Designing a nanobody against a GNAT family acetyltransferase

The target is an acetyltransferase (GNAT) family protein from Bacteroidota: MQAWHGKQVGQLLYEKAIQIARERELEYVWLGVWEENTRALRFYEKNGFSPFDKHIFKLGNDEQTDIMVKKSLK

The starting nanobody, numbered sequentially rather than by an antibody scheme: QVQLVESGGGSVQAGGSLRLSCAASGNTKALLVMGWFRQGPGKEREGVASISTRSGTTYYTDSVKGRFTISQDNAKNTIYLQMNSLKPEDTAMYFCAGRTFIIQLPLVVELWEYWGRGTQVTVSS

Predicted structure:
């Protein structure tokens, strides 16, 4: 069990995001997530998001990659 | 684990300026968006501005456009809010917030994961 209430917090954020996206009549929801945040990536995969792109950013001498995922709301 | 600490709040007369700072510590590479929210007396918390820590893309609520500027110093893991032309209605507790994902729904309070304790801004007429 995590030090935070992870599954309920992550699920509530997801449900709220979907609720708002549906209220605004969006056809899909997309997210960018840090590639090292593997727990978040697995959560979104299980909730029907699929990868569609990645963005690489240089922050000083460091490089960070974000995975772009999306889910259709139809 | 992320901690956010705000500073720079205070009292000013209408028309004045203040600059807020928010320093992030802990797993800051996971923070993809940071922003500012505020809560005035008897009001619900509302979004003010946000910035992508990756691209630098900003969003502002309409009531502060042209007066407030959000910026970042990635080397210090710090964001700033430059508040100019302050009005009494800007009086609020200002909170720094952070999020580990980018989403097309900016400034929606319920979608932010980390919060600072806030810094008070008071604007007298």
């Amino acid at each position: 069990m995590q030090a935070w209430h992870g599954k309920q917090v992550g699920q509530l954020l997801y449900e709220k995001a979907i609720q708002i996206a549906r209220e605004r009549e969006l056809e899909y929801v997309w997210l960018g997530v840090w590639e090292e945040n593997t727990r978040a990536l697995r959560f979104y995969e299980k909730n029907g998001f699929s990868p569609f792109d990645k963005h690489i950013f240089k922050l000083g001498n460091d490089e960070q990659t974000d995975i772009m995922v999306k889910k259709s709301l139809k | 684990q992320v901690q956010l600490v705000e500073s720079g709040g205070g009292s000013v007369q209408a028309g004045g300026s203040l600059r807020l700072s928010c320093a992030a510590s802990g797993n800051t590479k996971a923070l993809l968006v940071m922003g500012w929210f505020r809560q005035g007396p008897g009001k619900e918390r509302e979004g003010v501005a946000s910035i992508s820590t990756r691209s630098g893309t900003t969003y502002y609520t309409d009531s502060v456009k042209g007066r407030f500027t959000i910026s970042q110093d990635n080397a210090k893991n710090t964001i700033y809010l430059q508040m100019n032309s302050l009005k009494p209605e800007d009086t609020a507790m200002y909170f720094c917030a952070g999020r580990t994902f980018i989403i097309q729904l900016p400034l929606v309070v319920e979608l932010w994961e980390y919060w600072g304790r806030g810094t008070q801004v008071t604007v007298s007429s």

Every structure and outcome here is a computed prediction, and nothing rests on measured binding.

1. The first mutant combines R54F, T100S and E113Y, and it underperforms the starting design badly in silico. In CDR2, Arg54 had formed a salt bridge with the target's Asp66, which phenylalanine cannot do. In CDR3, Thr100 only grazed the target, while Glu113 met its Leu13. The mutant has no reliable placement, so the lost polar pairing is only a suspect.

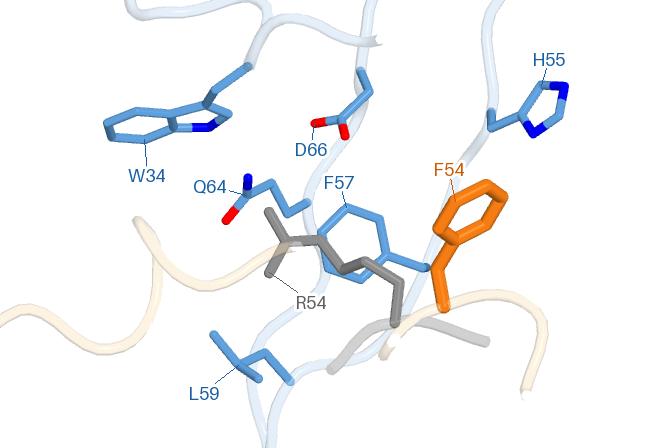
R54F near the target's Phe57, Gln64 and Asp66, with the old side chain gray, the new one orange and target residues blue. The close-ups each come from a single predicted structure, whose polar contacts are dashed; the text goes by what most predictions agree on, which may be fewer bonds.

2. L32I with I103R is computed to be unfavorable. Leu32 in CDR1 lay against the target's Val33 and Asp66, whereas isoleucine merely brushes target Leu31. Arg103 leaves the target's Val29 and Leu31 for Trp30, perhaps because a charge suits that greasy spot poorly. The binder shifts, and its Lys29 loses a salt bridge to target Asp62.

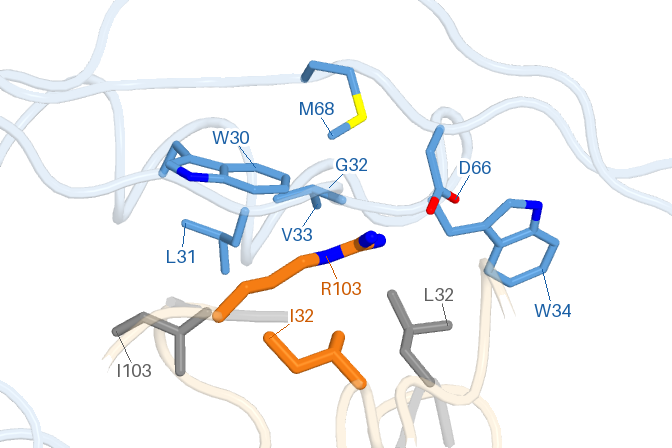
I103R and L32I beside the target's Trp30, Leu31, Val33 and Asp66.

3. With V108I, E110M and L111A, the nanobody is expected to be a weaker binder. These CDR3 positions covered a target helix: Val108 at Ile20, Glu110 at Lys16, and Leu111 across Leu13, Lys16 and Ala17. Alanine offers less hydrophobic surface and methionine removes a charge near the lysine, but no dependable model emerges to test either explanation.

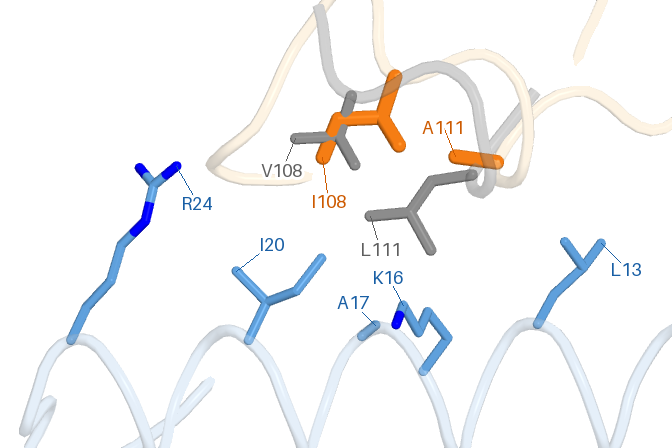
L111A and V108I facing the target's Leu13, Lys16, Ala17 and Ile20.

4. Next come F101N, I102L and E110L, which together are computed to be strongly unfavorable. Phe101 had rested on the target's Leu31, and Ile102 had made a backbone hydrogen bond with its Gly32. Polar asparagine may be a poor substitute for the ring, and Leu110 offers target Lys16 no charge, though the mutant's position is too uncertain to tell.

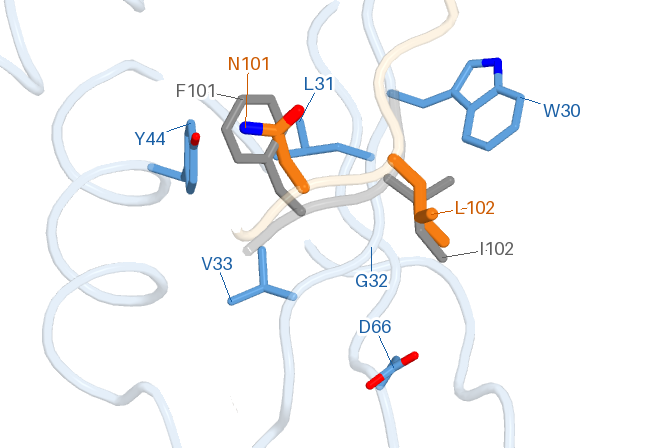
F101N and I102L near the target's Trp30, Leu31 and Gly32.

5. A mutant carrying K29A, R54K and V108W falls far short of the starting design in silico. Alanine gives up Lys29's reach to the target's Trp34 and Asp62. Lysine keeps the positive charge that faced target Asp66, while tryptophan adds considerable bulk by target Ile20. Without a trustworthy structure, the cause stays open.

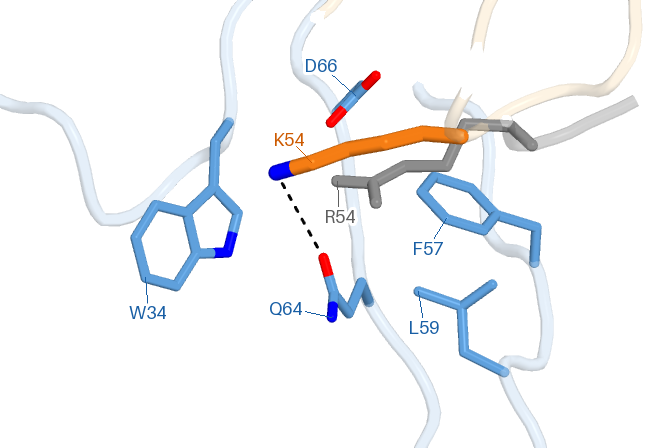
R54K beside the target's Phe57, Gln64 and Asp66.

6. The combination R54H, I102T and L105I outperforms the starting design in silico. His54 trades the salt bridge to target Asp66 for a hydrogen bond, keeps Phe57 and Gln64, and adds Leu59. Thr102 leaves the target's Trp30 but retains the backbone bond to Gly32 and adds another hydrogen bond there. Ile105 stays on target Ile20, exchanging Ala17 and Arg24 for Ala21. The credit cannot be divided, and all three changes carry forward.

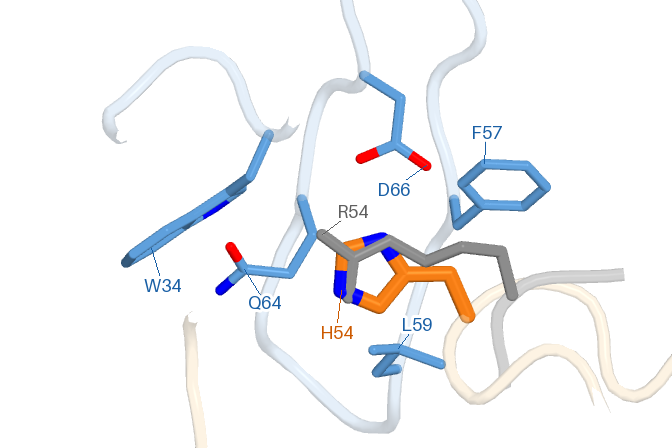
R54H among the target's Phe57, Leu59, Gln64 and Asp66.

7. Adding V33D and I103M is computed to be favorable. Binder position 33 has no lasting contact before or after, and Met103 meets the target's Leu31 as isoleucine did. Elsewhere, His54 gains a hydrogen bond to target Gln64, while Thr102 settles against target Gly32 but loses its extra bond. Flexible methionine may fit more comfortably, although the contacts hardly explain the gain. This becomes the best design so far.

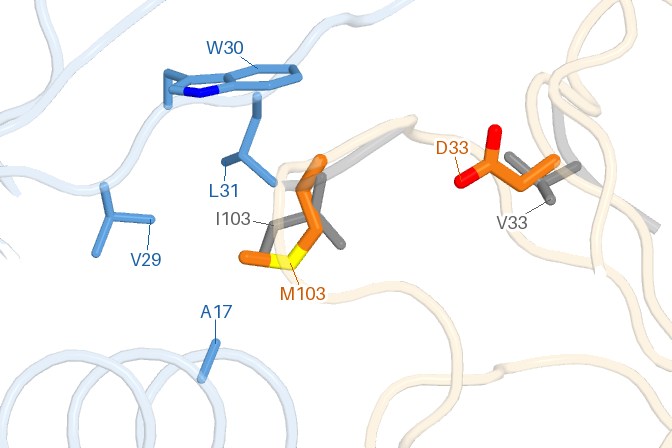
I103M and V33D, shown with the target's Ala17, Val29, Trp30 and Leu31.

8. F101Y, T102Y and V108I yield what is expected to be a weaker binder than the best design so far. Tyr102 keeps the backbone bond and reaches the target's Trp30 and Met68, and Ile108 stays on its Ile20. Tyr101, however, holds only target Leu31, where phenylalanine also reached Leu13. The added hydroxyl may sit poorly among these hydrophobic residues.

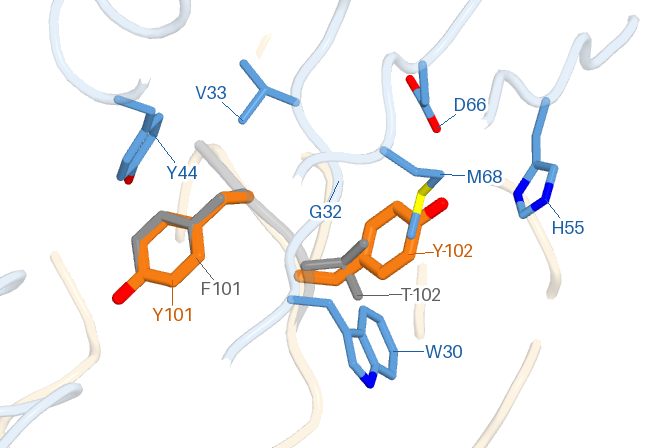
T102Y and F101Y near the target's Trp30, Gly32, Tyr44 and Met68.

9. Changing M103Y, Q104V and I105Y together is computed to be highly unfavorable. Tyr103 adds a hydrogen bond to the backbone of target Ala17, and Tyr105 spreads from target Ile20 to Arg24 and Leu26. Valine, though, forfeits Gln104's hydrogen bonds to the backbone and side chain of target Trp30. That loss, or crowding by the new rings, could outweigh the added contacts.

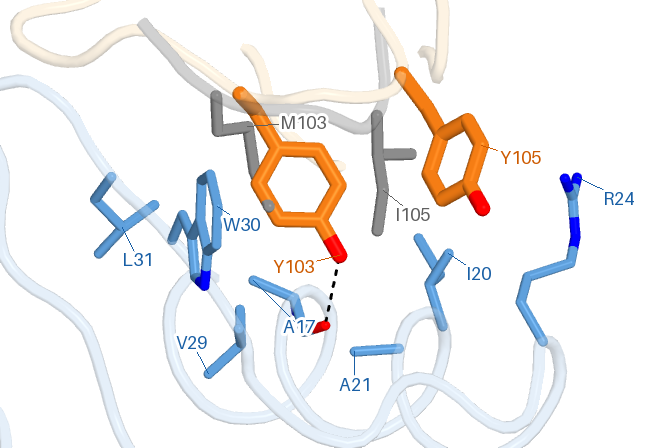
M103Y and I105Y beside the target's Ala17, Ile20, Arg24 and Leu31.

10. The mutant with F101Y, M103I and Q104A underperforms in silico. Ile103 still meets the target's Leu31, but Tyr101 only skims Leu13 and Leu31. Ala104 is too short and nonpolar to replace glutamine at target Leu26 and Trp30. Losing glutamine again accompanies a decline, suggesting that its amide matters, though it is never changed alone.

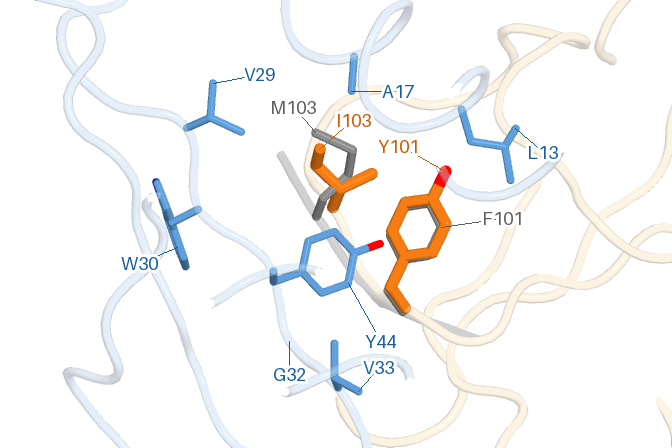
F101Y and M103I near the target's Leu13, Ala17, Trp30 and Tyr44.

11. S55D and W112F together are computed to be about neutral. Asp55 in CDR2 leans on the target's Phe57 as serine did, and Phe112, like tryptophan, only grazes target Leu13. The binder's Lys76 picks up target Leu59 without evident benefit. Neither change is kept.

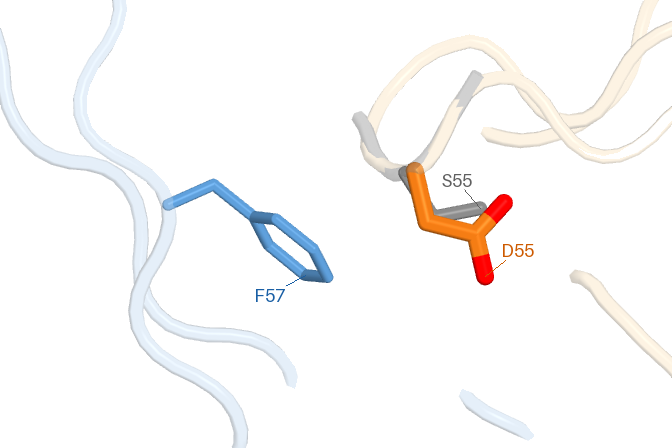
S55D next to the target's Phe57.

12. Pairing S55A with F101S is expected to give a weaker binder. Ala55 preserves the contact with target Phe57, while Ser101 keeps target Leu31 but no longer reaches Leu13. Gln104 gains a backbone hydrogen bond with target Trp30, which apparently does not make up for the missing hydrophobic ring.

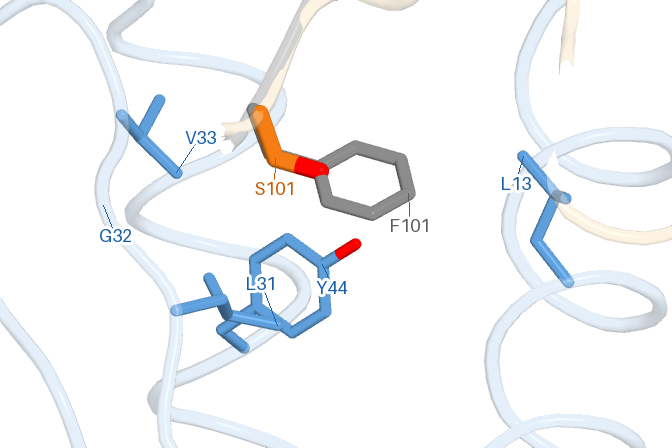
F101S near the target's Leu13, Leu31 and Tyr44.

13. T100V with V108L underperforms the best design so far by a wide margin in silico. Val100 remains at the fringe of the target's Val33 and Asn37, and Leu108 still touches its Ile20. The notable loss is Gln104's hydrogen bond to the side chain of target Trp30. CDR3 may be subtly displaced, but the contacts explain little of so large a drop.

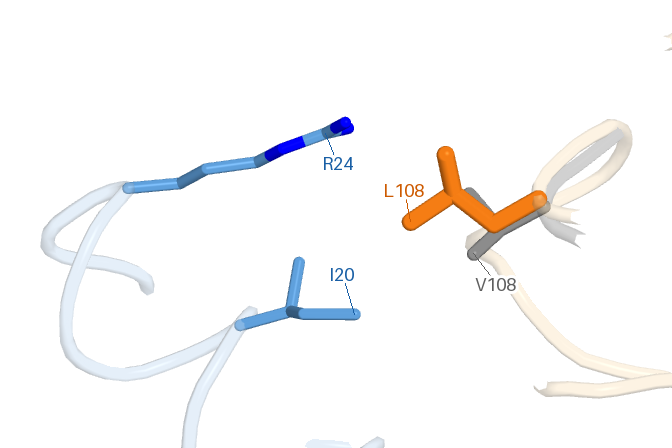
V108L facing the target's Ile20 and Arg24.

14. Introducing K29I, S52N and W112F is expected to make a stronger binder. Ile29 gives up the salt bridge to target Asp62, keeps Trp34 and Gln64, and adds Leu59, so a branched hydrophobic side chain plausibly suits this patch. Position 52 still has no regular target partner, and Phe112 remains peripheral. The binder's Leu32 gains target Gly32, while His54 lets go of target Gln64. All three changes enter the best design so far.

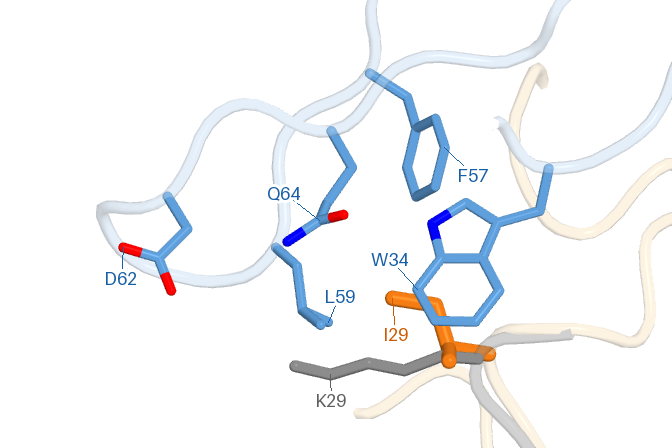
K29I among the target's Trp34, Leu59, Asp62 and Gln64.

15. The pair L32F and F112I is computed to be very unfavorable. Phe32 retains the target's Gly32, Val33 and Asp66 but loses Trp34, which also slips away from the binder's Ala30. Ile112 loses even the faint touch on target Leu13, and Gln104's bond to the target Trp30 side chain disappears. The rigid ring at 32 may fit less snugly than leucine.

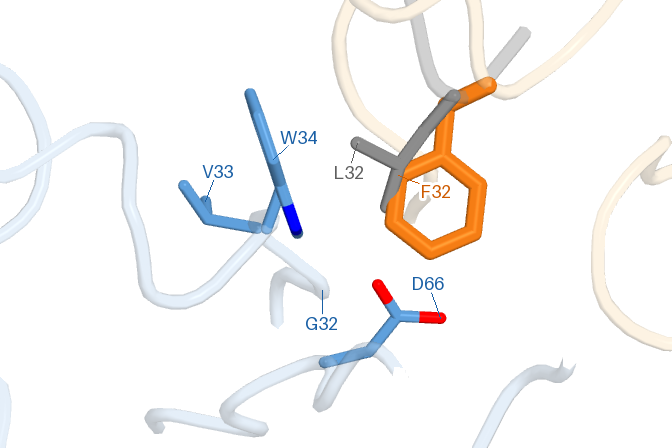
L32F beside the target's Gly32, Val33, Trp34 and Asp66.

16. A30V plus V108D does far worse in silico. Val30 keeps alanine's contact with target Trp34, but Asp108 largely withdraws from target Ile20, a poor partner for a carboxylate. Glu110 gains a salt bridge to target Lys16, yet Leu111 loses target Leu13 and Gln104 its bond to the Trp30 side chain. Disrupted packing along the helix is a plausible cause.

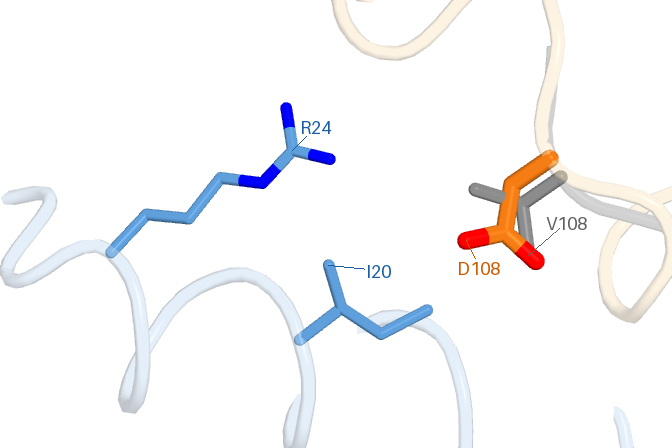
V108D opposite the target's Ile20 and Arg24.

17. A much weaker binder is expected from N27G, I29L and I105V. Gly27 loses asparagine's light touch on target Trp34. Leu29 keeps Trp34 but exchanges the target's Leu59 and Gln64 for Asn37, hinting that shape matters as well as hydrophobicity. Val105 stays on target Ile20, and Gln104's bond to the target Trp30 side chain is again lost.

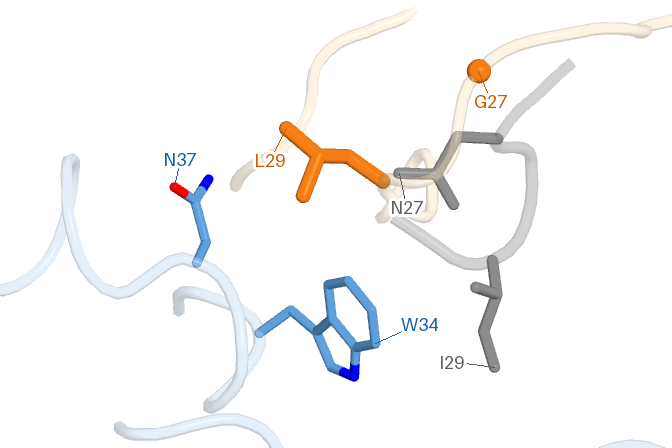
I29L and N27G near the target's Trp34 and Asn37, with the old binder overlaid on the new pose.

18. The changes I29T, A30G and V108A are computed to be unfavorable. Thr29 holds only target Trp34, dropping Leu59 and Gln64, while Gly30 and Ala108 scarcely reach the target's Trp34 and Ile20, respectively. The binder's Leu32 also loses target Gly32 and Trp34. Smaller side chains probably leave both patches underfilled.

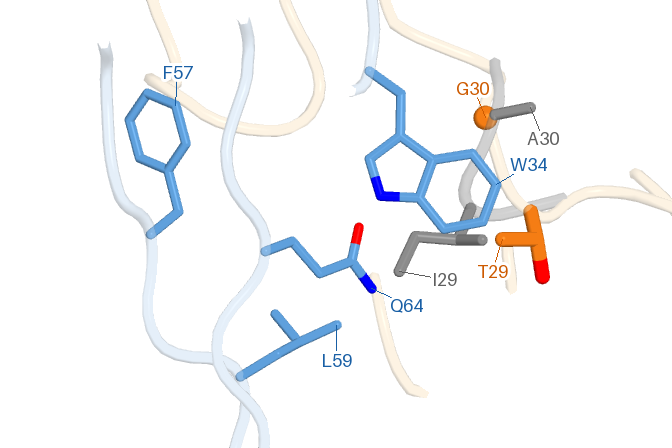
I29T and A30G near the target's Trp34, Leu59 and Gln64.

19. Combining I29Y, F101L and L111A underperforms heavily in silico. Tyr29 keeps the target's Trp34 and Leu59 but misses Gln64. Leu101 abandons target Leu13 and Leu31 for Tyr44, and Ala111 surrenders nearly all of leucine's hold on the helix from Leu13 to Ile20. Uncovering this hydrophobic surface likely contributes to the decline.

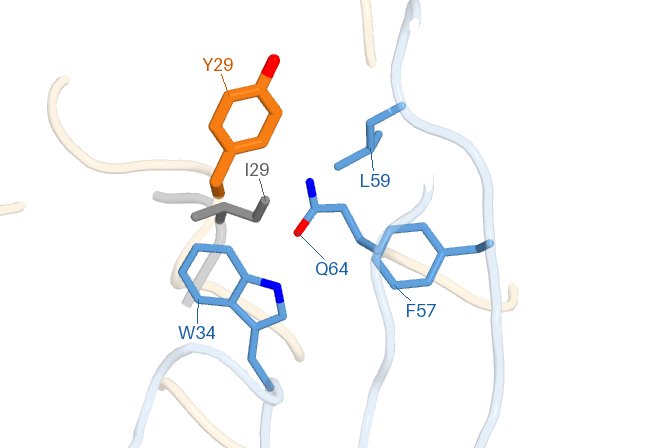
I29Y beside the target's Trp34, Phe57, Leu59 and Gln64.

The best design overall is mutant 14, carrying K29I, V33D, S52N, R54H, I102T, I103M, L105I and W112F. Its interface is confidently modelled, and it is expected to be a much stronger binder than the starting nanobody.

Its sequence is: QVQLVESGGGSVQAGGSLRLSCAASGNTIALLDMGWFRQGPGKEREGVASINTHSGTTYYTDSVKGRFTISQDNAKNTIYLQMNSLKPEDTAMYFCAGRTFTMQIPLVVELFEYWGRGTQVTVSS

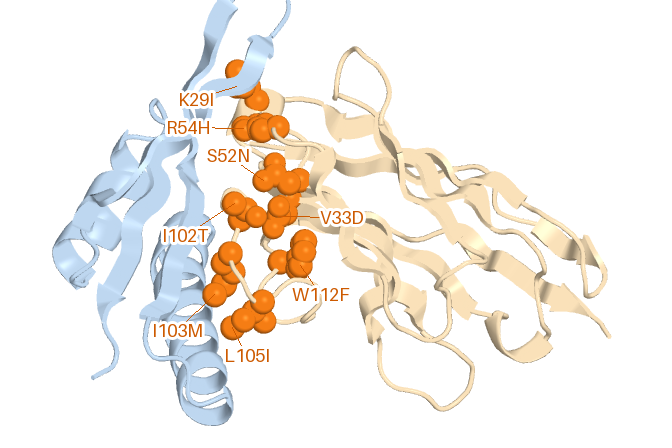
The final complex, with the target pale blue, the binder pale orange and side chains that differ from the start as orange spheres.

For this target, the predictions favor hydrophobic CDR3 side chains over the helix and neighboring strand. The binder's Phe101 spans target Leu13 and Leu31, Met103 spans Ala17 and Leu31, Ile105 and Val108 meet Ile20, and Leu111 lies along the helix, with Glu110 beside target Lys16. The strand itself takes polar partners: the backbone of binder Thr102 bonds with target Gly32, and binder Gln104 with target Tyr28 and Trp30.

In CDR1, the predictions favor Ile29, Ala30 and Leu32 gathered around the target's Trp34. In CDR2, they favor His54, whose ring can rest on target Phe57 while hydrogen bonding to Asp66. Neither original salt bridge survives in the best design.

They argue against replacing binder Phe101, Gln104 or Leu32, shrinking Leu111, putting a charge at 103, or making Val108 larger, smaller or charged. Since every mutant combines several changes, these are tendencies rather than isolated effects.